Engineer: The target is bacterial N-(5'-phosphoribosyl)anthranilate isomerase.

Target sequence: MVRVKICGITRSEDLQVAVASGAHAVGFVFEPSSPRYVGDRLDLLDMLRSIPPFVVRVAVFGQLRELPEAVWQSVDAIQFIPAGERPSLPLRLRRILTVRLRSEEDIPRALILQGEADALLVDAYHPDKPGGTGEQADWRLARLLREQAQKPIILAGGLNPDNVQEAIRQVMPHAVDVSSGVESAPGKKDHHKIKEFIANVRRFANGS

Starting nanobody, numbered sequentially rather than by an antibody scheme: EVQLVESGGGLVQAGGSLRLSCVASGIDFEKNAMAWYRQPPGNERDWVATIFRKVTLYADSVKGRFTVSRDNAKNTLYLQMNSLEPEDTATYYCWDIKNRIWGQGTLVTVSS

Computed backbone of the complex, before any changes:
Amino acid sequence: MVRVKICGITRSEDLQVAVASGAHAVGFVFEPSSPRYVGDRLDLLDMLRSIPPFVVRVAVFGQLRELPEAVWQSVDAIQFIPAGERPSLPLRLRRILTVRLRSEEDIPRALILQGEADALLVDAYHPDKPGGTGEQADWRLARLLREQAQKPIILAGGLNPDNVQEAIRQVMPHAVDVSSGVESAPGKKDHHKIKEFIANVRRFANGS
Amino acid sequence: EVQLVESGGGLVQAGGSLRLSCVASGIDFEKNAMAWYRQPPGNERDWVATIFRKVTLYADSVKGRFTVSRDNAKNTLYLQMNSLEPEDTATYYCWDIKNRIWGQGTLVTVSS
């Protein structure tokens, strides 16, 4: 079964649809430059505390930064891009490390990093190669990593309802992550796209 | 079952060279990522080098002096260690990343 993470949740209404539709994890972004940033929202704790215990609550960063203790106590996992020395984190928090695969050289680098992670999130999108051919090259690398990794692999980067089944077929990840691919505008989820995305993932898993 | 057996360790003078071998059995050797680690006396195991397909990576402390390679026909991983320094003194371990299997280790002592 391929798990589904809906990332970049900013509104309670979008959260409720993601959870009701069967998301296994939801992500909240704490990068101030992101249009999905939630760190200054007054209803953040209410949203986090409303999530059922079987849905993983993920705090998402580019670079790690401090959060209020009440927020730390209301999330289950942290997702970030490793940069040099790793900060000491509470044992309670699961660690999802974001990696980018640009060439086969990145595979052994990611394999080394998995020792510091509970899961790896693979950005299959290559920023220097727009369009479909760059997308397939990144999925090939993600598959190579998946075949060698010990830790769960979450495939991200440019996923949407239309491409997620092919991405799963090519990569065979443990989970898929989507943000902008199920939005109507930055930070606003399209509820039909959320439902379609999750349905398409489940339909592929049942057919395989 | 999966076994990794290191050999080639010993006593060597600073500036000298050694070649370590790791013979693997029970794994898909050609496809698996393999690594060398070392444990200096009284310290944690440190990563030394990794090989995956034709890609090799090295820790900064050994780059330019050590070379990892493999012979798929013999299921053998190698570590060529040149310009050895006393700081290279450690027990060297072969590591199969996918199967999480360590070898028994081979001791390298570099004297000044």

Analyst: All structures and binding outcomes here are computed predictions, and none has been measured.

Engineer: What does L57I do in the nanobody's CDR2?

Analyst: It is predicted to be advantageous and gives us the current lead. Leucine and isoleucine both rest against Pro108 and Arg109 on a target helix. Isoleucine branches closer to the backbone and may fit that surface better, though the unchanged partners leave the reason open.

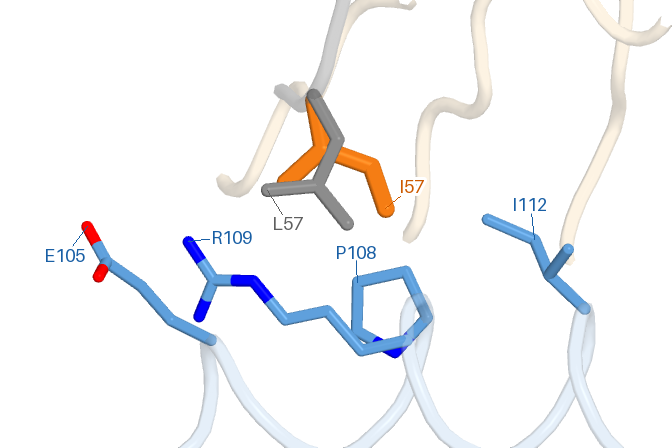
L57I near target Glu105, Pro108, Arg109 and Ile112, with the old side chain gray, the new one orange and the target's residues blue. The close-ups each come from a single predicted structure, whose polar contacts are dashed; the text counts only contacts that most of the models share.

Engineer: On top of that, what about K31L in CDR1 and R100N in CDR3?

Analyst: This variant is predicted to bind more tightly, so both changes join the current lead. Position 31 trades a backbone hydrogen bond to target Gln148 for a glancing contact. Asn100 stays against target Gln150 without arginine's hydrogen bonds, while binder Lys98 now reaches Gln148. Shedding positive charge may help, but neither change can take the credit alone.

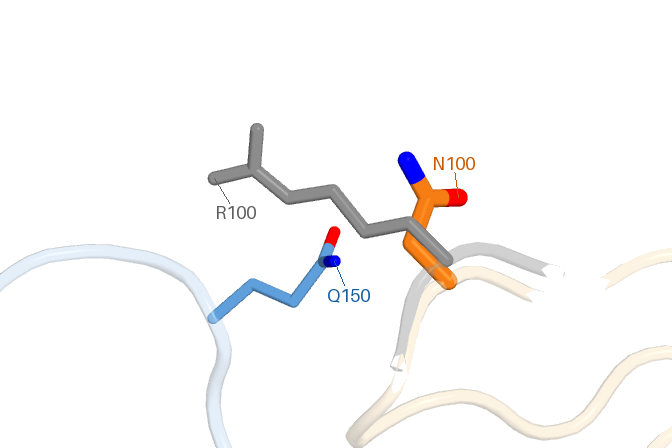
R100N beside target Gln150.

Engineer: How do L31V, R53I and I57V fare together?

Analyst: They are predicted to be damaging. In CDR2, Arg53 forms a salt bridge with target Glu104 and lies against Leu144, although it also sits near the like-charged Arg140. Ile53 has no lasting contact at all. That loss plausibly outweighs Val31's backbone hydrogen bond to target Gln148 and a new contact between binder Phe52 and Leu144. The smaller Val57 still meets Pro108 and Arg109.

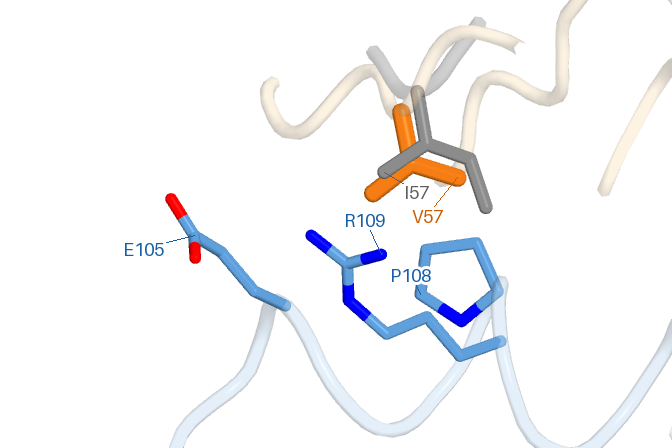
I57V with target Glu105, Pro108 and Arg109.

Engineer: And V55R in CDR2, with N100Q?

Analyst: Predicted binding is much weaker. Binder Val55 lies against target Glu104 and Glu105, so arginine might seem a natural fit. Yet Arg55 only rests on them and on Pro108, forming no salt bridge. Gln100 keeps the contact with target Gln150, but binder Lys98 loses Gln148. Either longer side chain could be disturbing the fit.

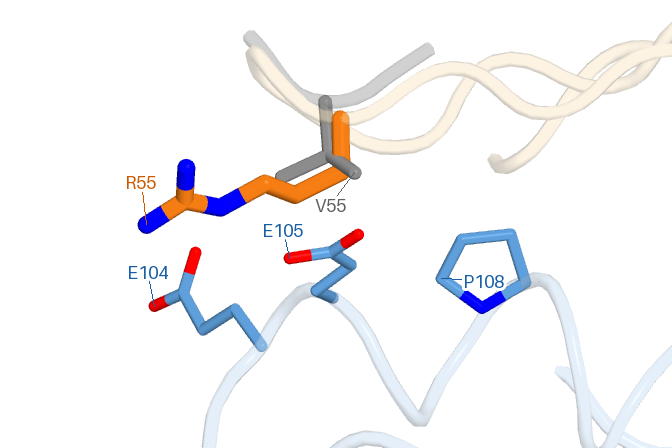
V55R with target Glu104, Glu105 and Pro108.

Engineer: What if CDR2 takes F52L, V55A and I57L?

Analyst: The combination is predicted to bind more weakly. The Phe52 ring lies across target Ile107, Pro108 and Gln148, whereas leucine gives up Pro108 and picks up Leu144. Ala55 exchanges Glu104 for Pro108. Leu57 keeps the same partners but undoes the earlier favorable change, so the missing ring need not be the cause.

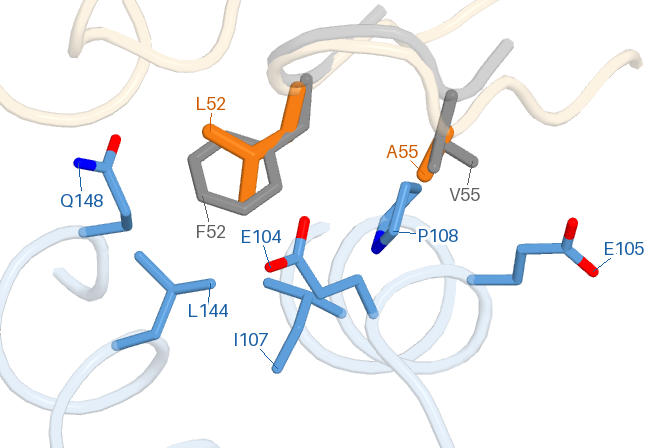
F52L and V55A among target Glu104, Glu105, Ile107, Pro108, Leu144 and Gln148.

Engineer: Take F52Q, I57L and N100G. What happens?

Analyst: They are predicted to be severely damaging. No reliable binding arrangement emerges, so the new contacts are unknown. Glutamine puts a polar group where the ring covered target Ile107 and Pro108, and glycine removes the side chain that met Gln150. Both could add to the cost of restoring Leu57.

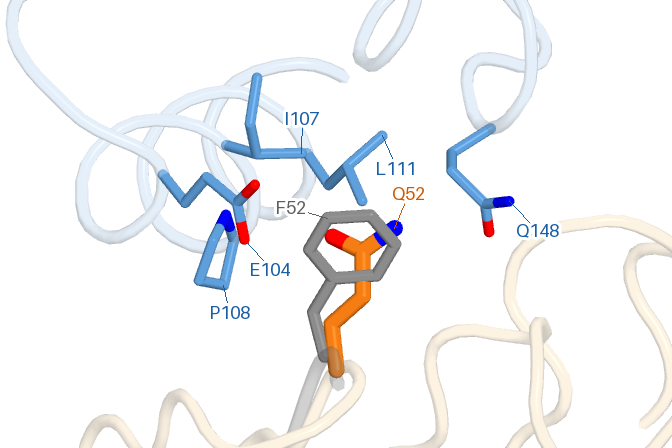
F52Q laid onto the earlier design's pose, with target Glu104, Ile107, Pro108, Leu111 and Gln148.

Engineer: What comes of A33D in CDR1 with I97P in CDR3?

Analyst: This pair is predicted to bind far more weakly, and its position on the target is uncertain. In the current lead, Ala33 makes a backbone hydrogen bond to target Gln148, and Ile97 sits against Leu111. Aspartate may bring charge into a cramped spot, while proline removes a backbone NH and could reshape CDR3.

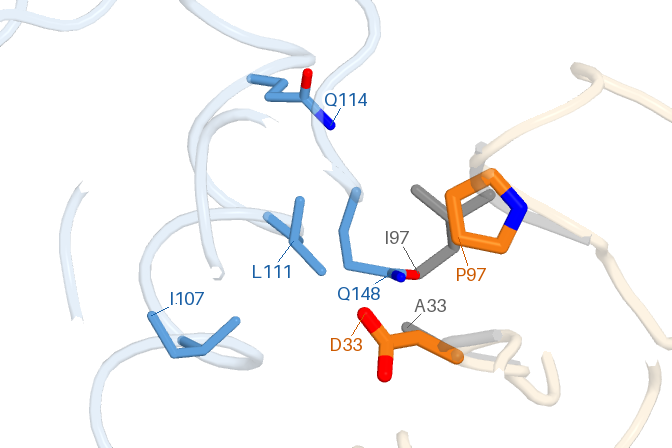
I97P and A33D laid onto the earlier design's pose, with target Ile107, Leu111, Gln114 and Gln148.

Engineer: How about N32L in CDR1 and N100L?

Analyst: The prediction is for weaker binding. Position 32 only grazes target Gln148 with either residue, and Leu100 meets Gln150 as asparagine does. Binder Lys98 even gains a hydrogen bond to the backbone of target Glu147. The contacts don't account for the decline.

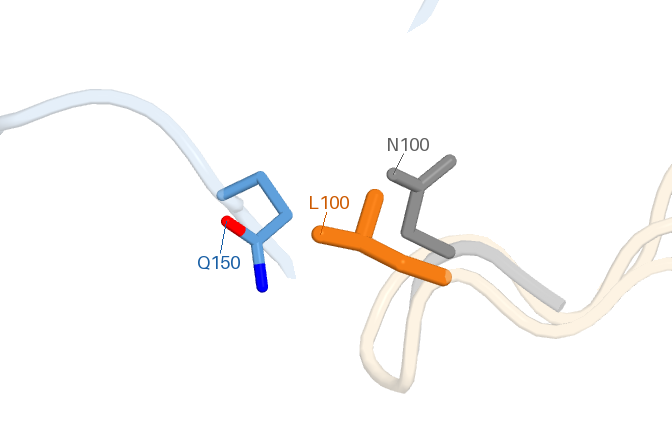
N100L beside target Gln150.

Engineer: What is the outcome for F52D with V55I?

Analyst: It is predicted to be highly damaging, with no dependable placement of the binder. Aspartate replaces the ring with a short, charged group, probably a poor match for target Ile107 and Pro108 and for the acidic Glu104 nearby. Ile55 also adds bulk beside Glu104 and Glu105, and its share can't be separated.

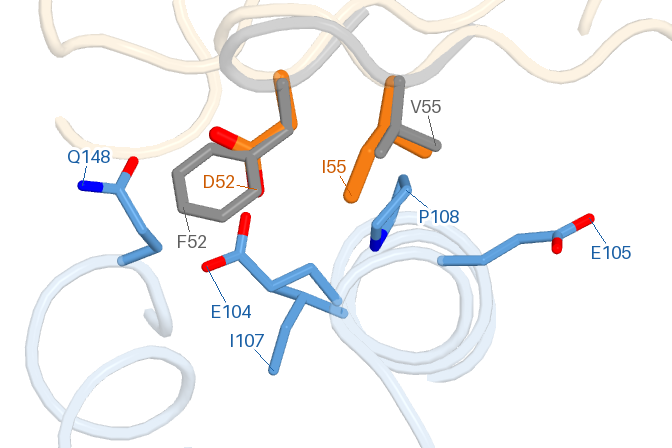
F52D and V55I laid onto the earlier design's pose, with target Glu104, Glu105, Ile107, Pro108 and Gln148.

Engineer: And V55K combined with I97S?

Analyst: That variant is predicted to bind much more weakly. Lys55 touches only target Glu105 and, like arginine, makes no salt bridge. Ser97 leaves Leu111 and hydrogen bonds to Gln148 and the backbone of Gln150. Binder Ile57 gains Ile112, while Lys98 loses Gln148. Hydrogen bonds at an exposed site compete with water, so they may not repay the lost hydrophobic contact.

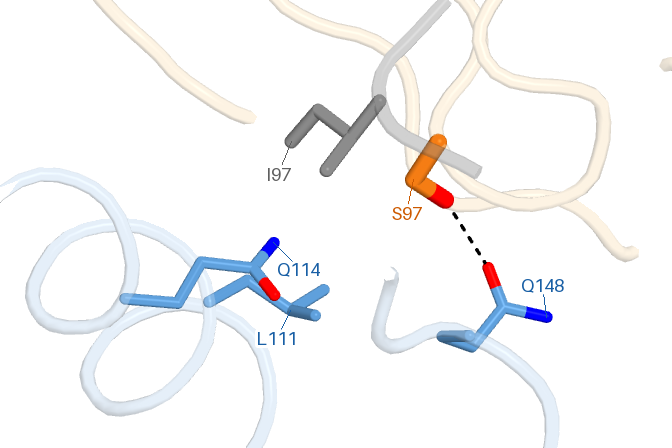
I97S with target Leu111, Gln114 and Gln148.

Engineer: What does N100K do by itself?

Analyst: It is predicted to be damaging. Lysine still lies against target Gln150, and binder Ile57 gains a contact with Ile112, so no lost partner explains it. This position may simply prefer a short, neutral, polar side chain, which would fit the other residues seen there.

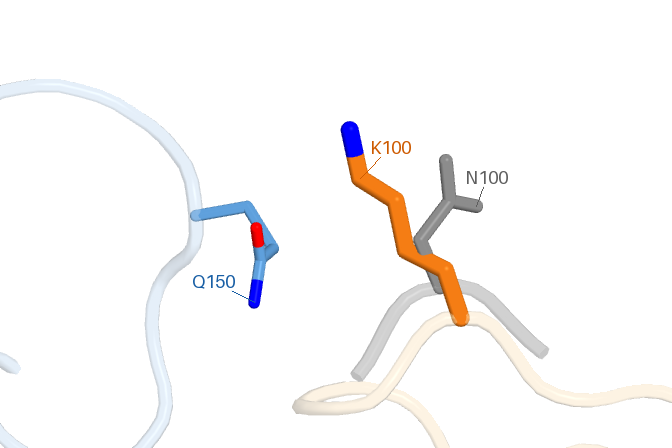
N100K beside target Gln150.

Engineer: Where do L31N, R53V and I97Q leave us?

Analyst: With much weaker predicted binding. Asn31 makes a backbone hydrogen bond to target Gln148, and Gln97 keeps Leu111 while adding a backbone hydrogen bond to Gln150. Val53, however, loses the Glu104 salt bridge and the Leu144 contact. I suspect that loss, though a polar residue against Leu111 could also be costly.

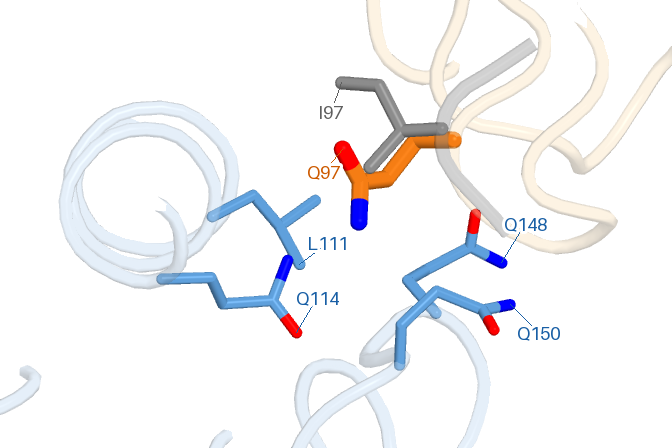
I97Q with target Leu111, Gln114, Gln148 and Gln150.

Engineer: What about F52M and I57V?

Analyst: Together they are predicted to be damaging. Met52 retains target Ile107 and Pro108 but not Gln148, and Val57 keeps its partners. Elsewhere, binder Arg53 loses its salt bridge to Glu104, and binder Lys63 comes near the like-charged target Arg109. These changes may shift the binder enough to upset charge pairing beyond the altered positions.

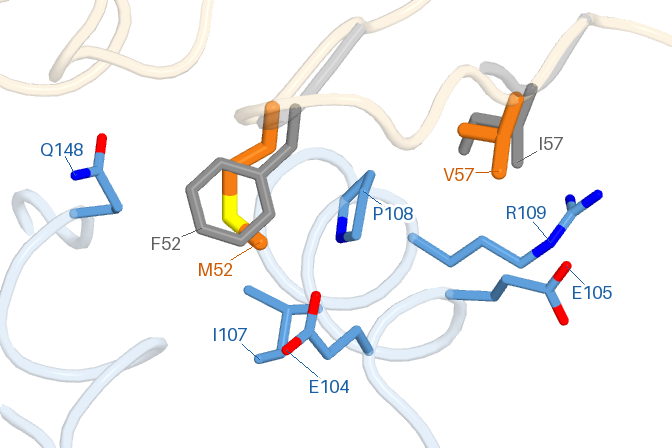
F52M and I57V with target Glu104, Glu105, Ile107, Pro108, Arg109 and Gln148.

Engineer: How does V55A behave alone?

Analyst: It is predicted to be tolerated, with essentially no difference, so the current lead keeps valine. Alanine touches target Glu105 and Pro108 in place of Glu104 and Glu105. Valine's extra methyl groups appear dispensable, which suggests that the earlier decline with F52L and I57L owes more to those changes.

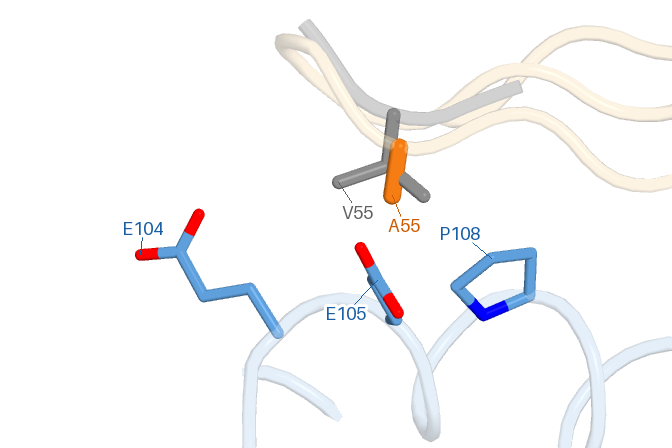
V55A with target Glu104, Glu105 and Pro108.

Engineer: And F52M paired with N99T in CDR3?

Analyst: Binding is predicted to weaken. Met52 again covers target Ile107 and Pro108 but misses Gln148, and Thr99 gives up asparagine's faint contact with Gln150. Since position 99 has so little contact to lose, the likelier cause is replacing a broad, rigid ring with a flexible chain, though an effect on CDR3's shape remains possible.

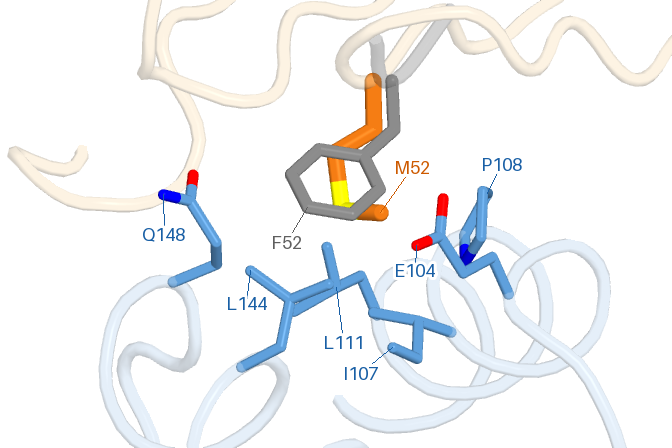
F52M with target Glu104, Ile107, Pro108, Leu111, Leu144 and Gln148.

Engineer: What happens with D28L and F29L in CDR1, plus V55A?

Analyst: This variant is predicted to be advantageous, and it becomes the current lead. Positions 28 and 29 have no persistent target contact before or after. Ala55 again meets Glu105 and Pro108, and binder Phe52 now reaches target Leu144. Because V55A alone is neutral, the CDR1 changes probably contribute indirectly, perhaps by reshaping the loop, with or without help from alanine.

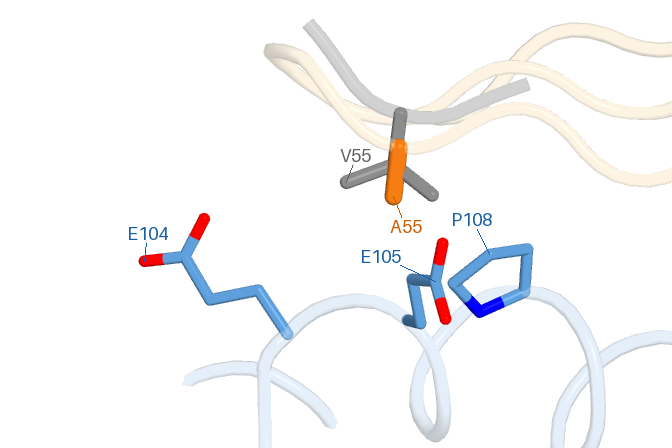
V55A beside target Glu104, Glu105 and Pro108.

Engineer: From there, what do L31M, T50S and R53Q do?

Analyst: They are predicted to be very damaging, and the binder sits differently on the target. Leu31's backbone hydrogen bond to target Gln148, present in the current lead, disappears with methionine. In CDR2, Ser50 keeps Ile112 but loses threonine's contact with Pro108. Gln53 leaves Glu104 and Leu144 and only brushes Gln150. Losing these anchors together may be what lets the binder move.

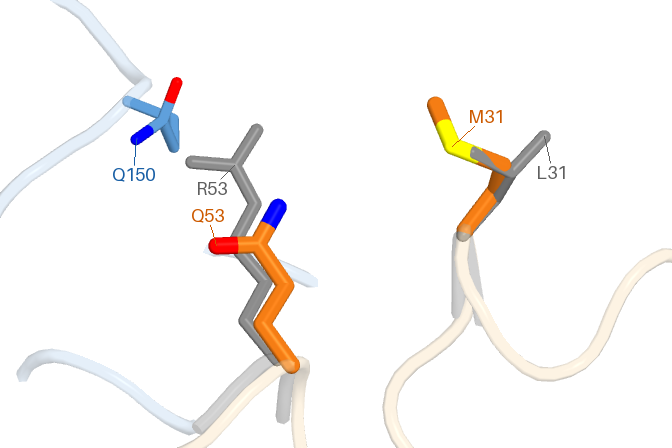
R53Q and L31M with target Gln150, the old binder laid onto the new pose.

Engineer: How do F52I, I57M and N100R compare?

Analyst: They are predicted to bind far more weakly, although the contacts look much the same. Ile52 meets all of the ring's partners, Met57 keeps target Pro108 and Arg109, and Arg100 adds a hydrogen bond to Gln150. Binder Thr50 loses Ile112, while Ala33 and Ala55 gain side contacts with Gln148 and Glu104, respectively. None of that explains so large a drop, and touching the same residues need not mean fitting them equally well.

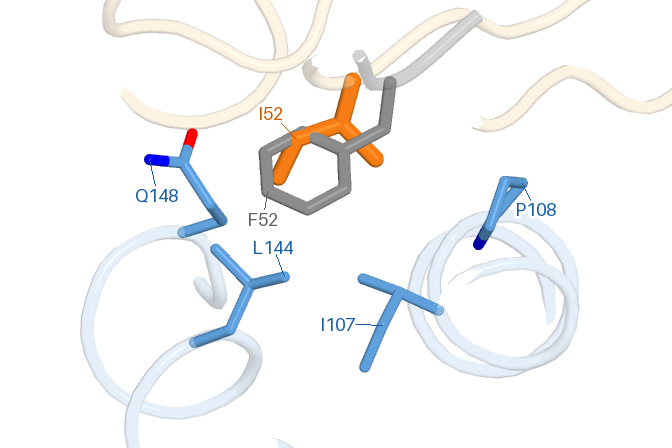
F52I with target Ile107, Pro108, Leu144 and Gln148.

Engineer: Which design is best overall?

Analyst: The one carrying D28L, F29L, K31L, V55A, L57I and R100N. It is predicted to bind much more tightly than the start, with a confidently modelled interface.

Final sequence: EVQLVESGGGLVQAGGSLRLSCVASGILLELNAMAWYRQPPGNERDWVATIFRKATIYADSVKGRFTVSRDNAKNTLYLQMNSLEPEDTATYYCWDIKNNIWGQGTLVTVSS

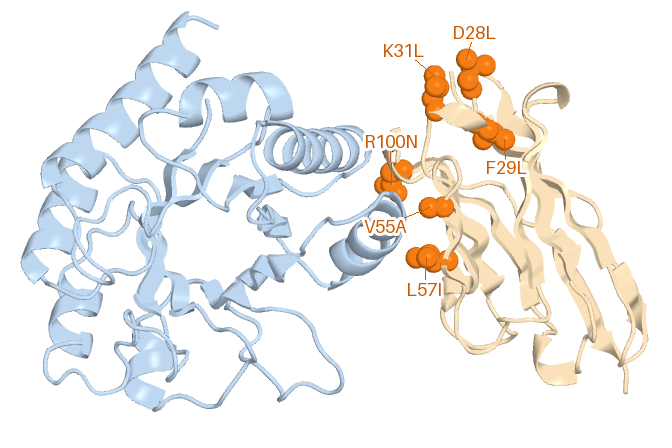
The whole final complex, with the target pale blue, the binder pale orange and the side chains that differ from the start as orange spheres.

Engineer: So what does this target want from a binder?

Analyst: The predictions favor hydrophobic cover along the target helix carrying Ile107, Pro108, Leu111 and Ile112. Binder Phe52 spans Ile107 and Pro108 and reaches Leu144 and Gln148. Ile57 meets Pro108 and Arg109, Ile97 covers Leu111, Thr50 touches Pro108 and Ile112, and framework Trp47 also rests on Ile112.

Around that patch, they favor binder Arg53 pairing with target Glu104, a small residue at 55, and a short, neutral Asn100 beside Gln150. The backbones of binder Leu31 and Ala33 hydrogen bond to target Gln148, which Lys98 also touches. Leucines at 28 and 29 accompany a gain without making steady contact.

They disfavor replacing Phe52 or Arg53, polar residues or proline at 97, and long, positively charged side chains at 55 or 100. Apart from N100K, those cautions rest on combined changes, so they are inferences. Extra hydrogen bonds are no guarantee of tighter predicted binding here.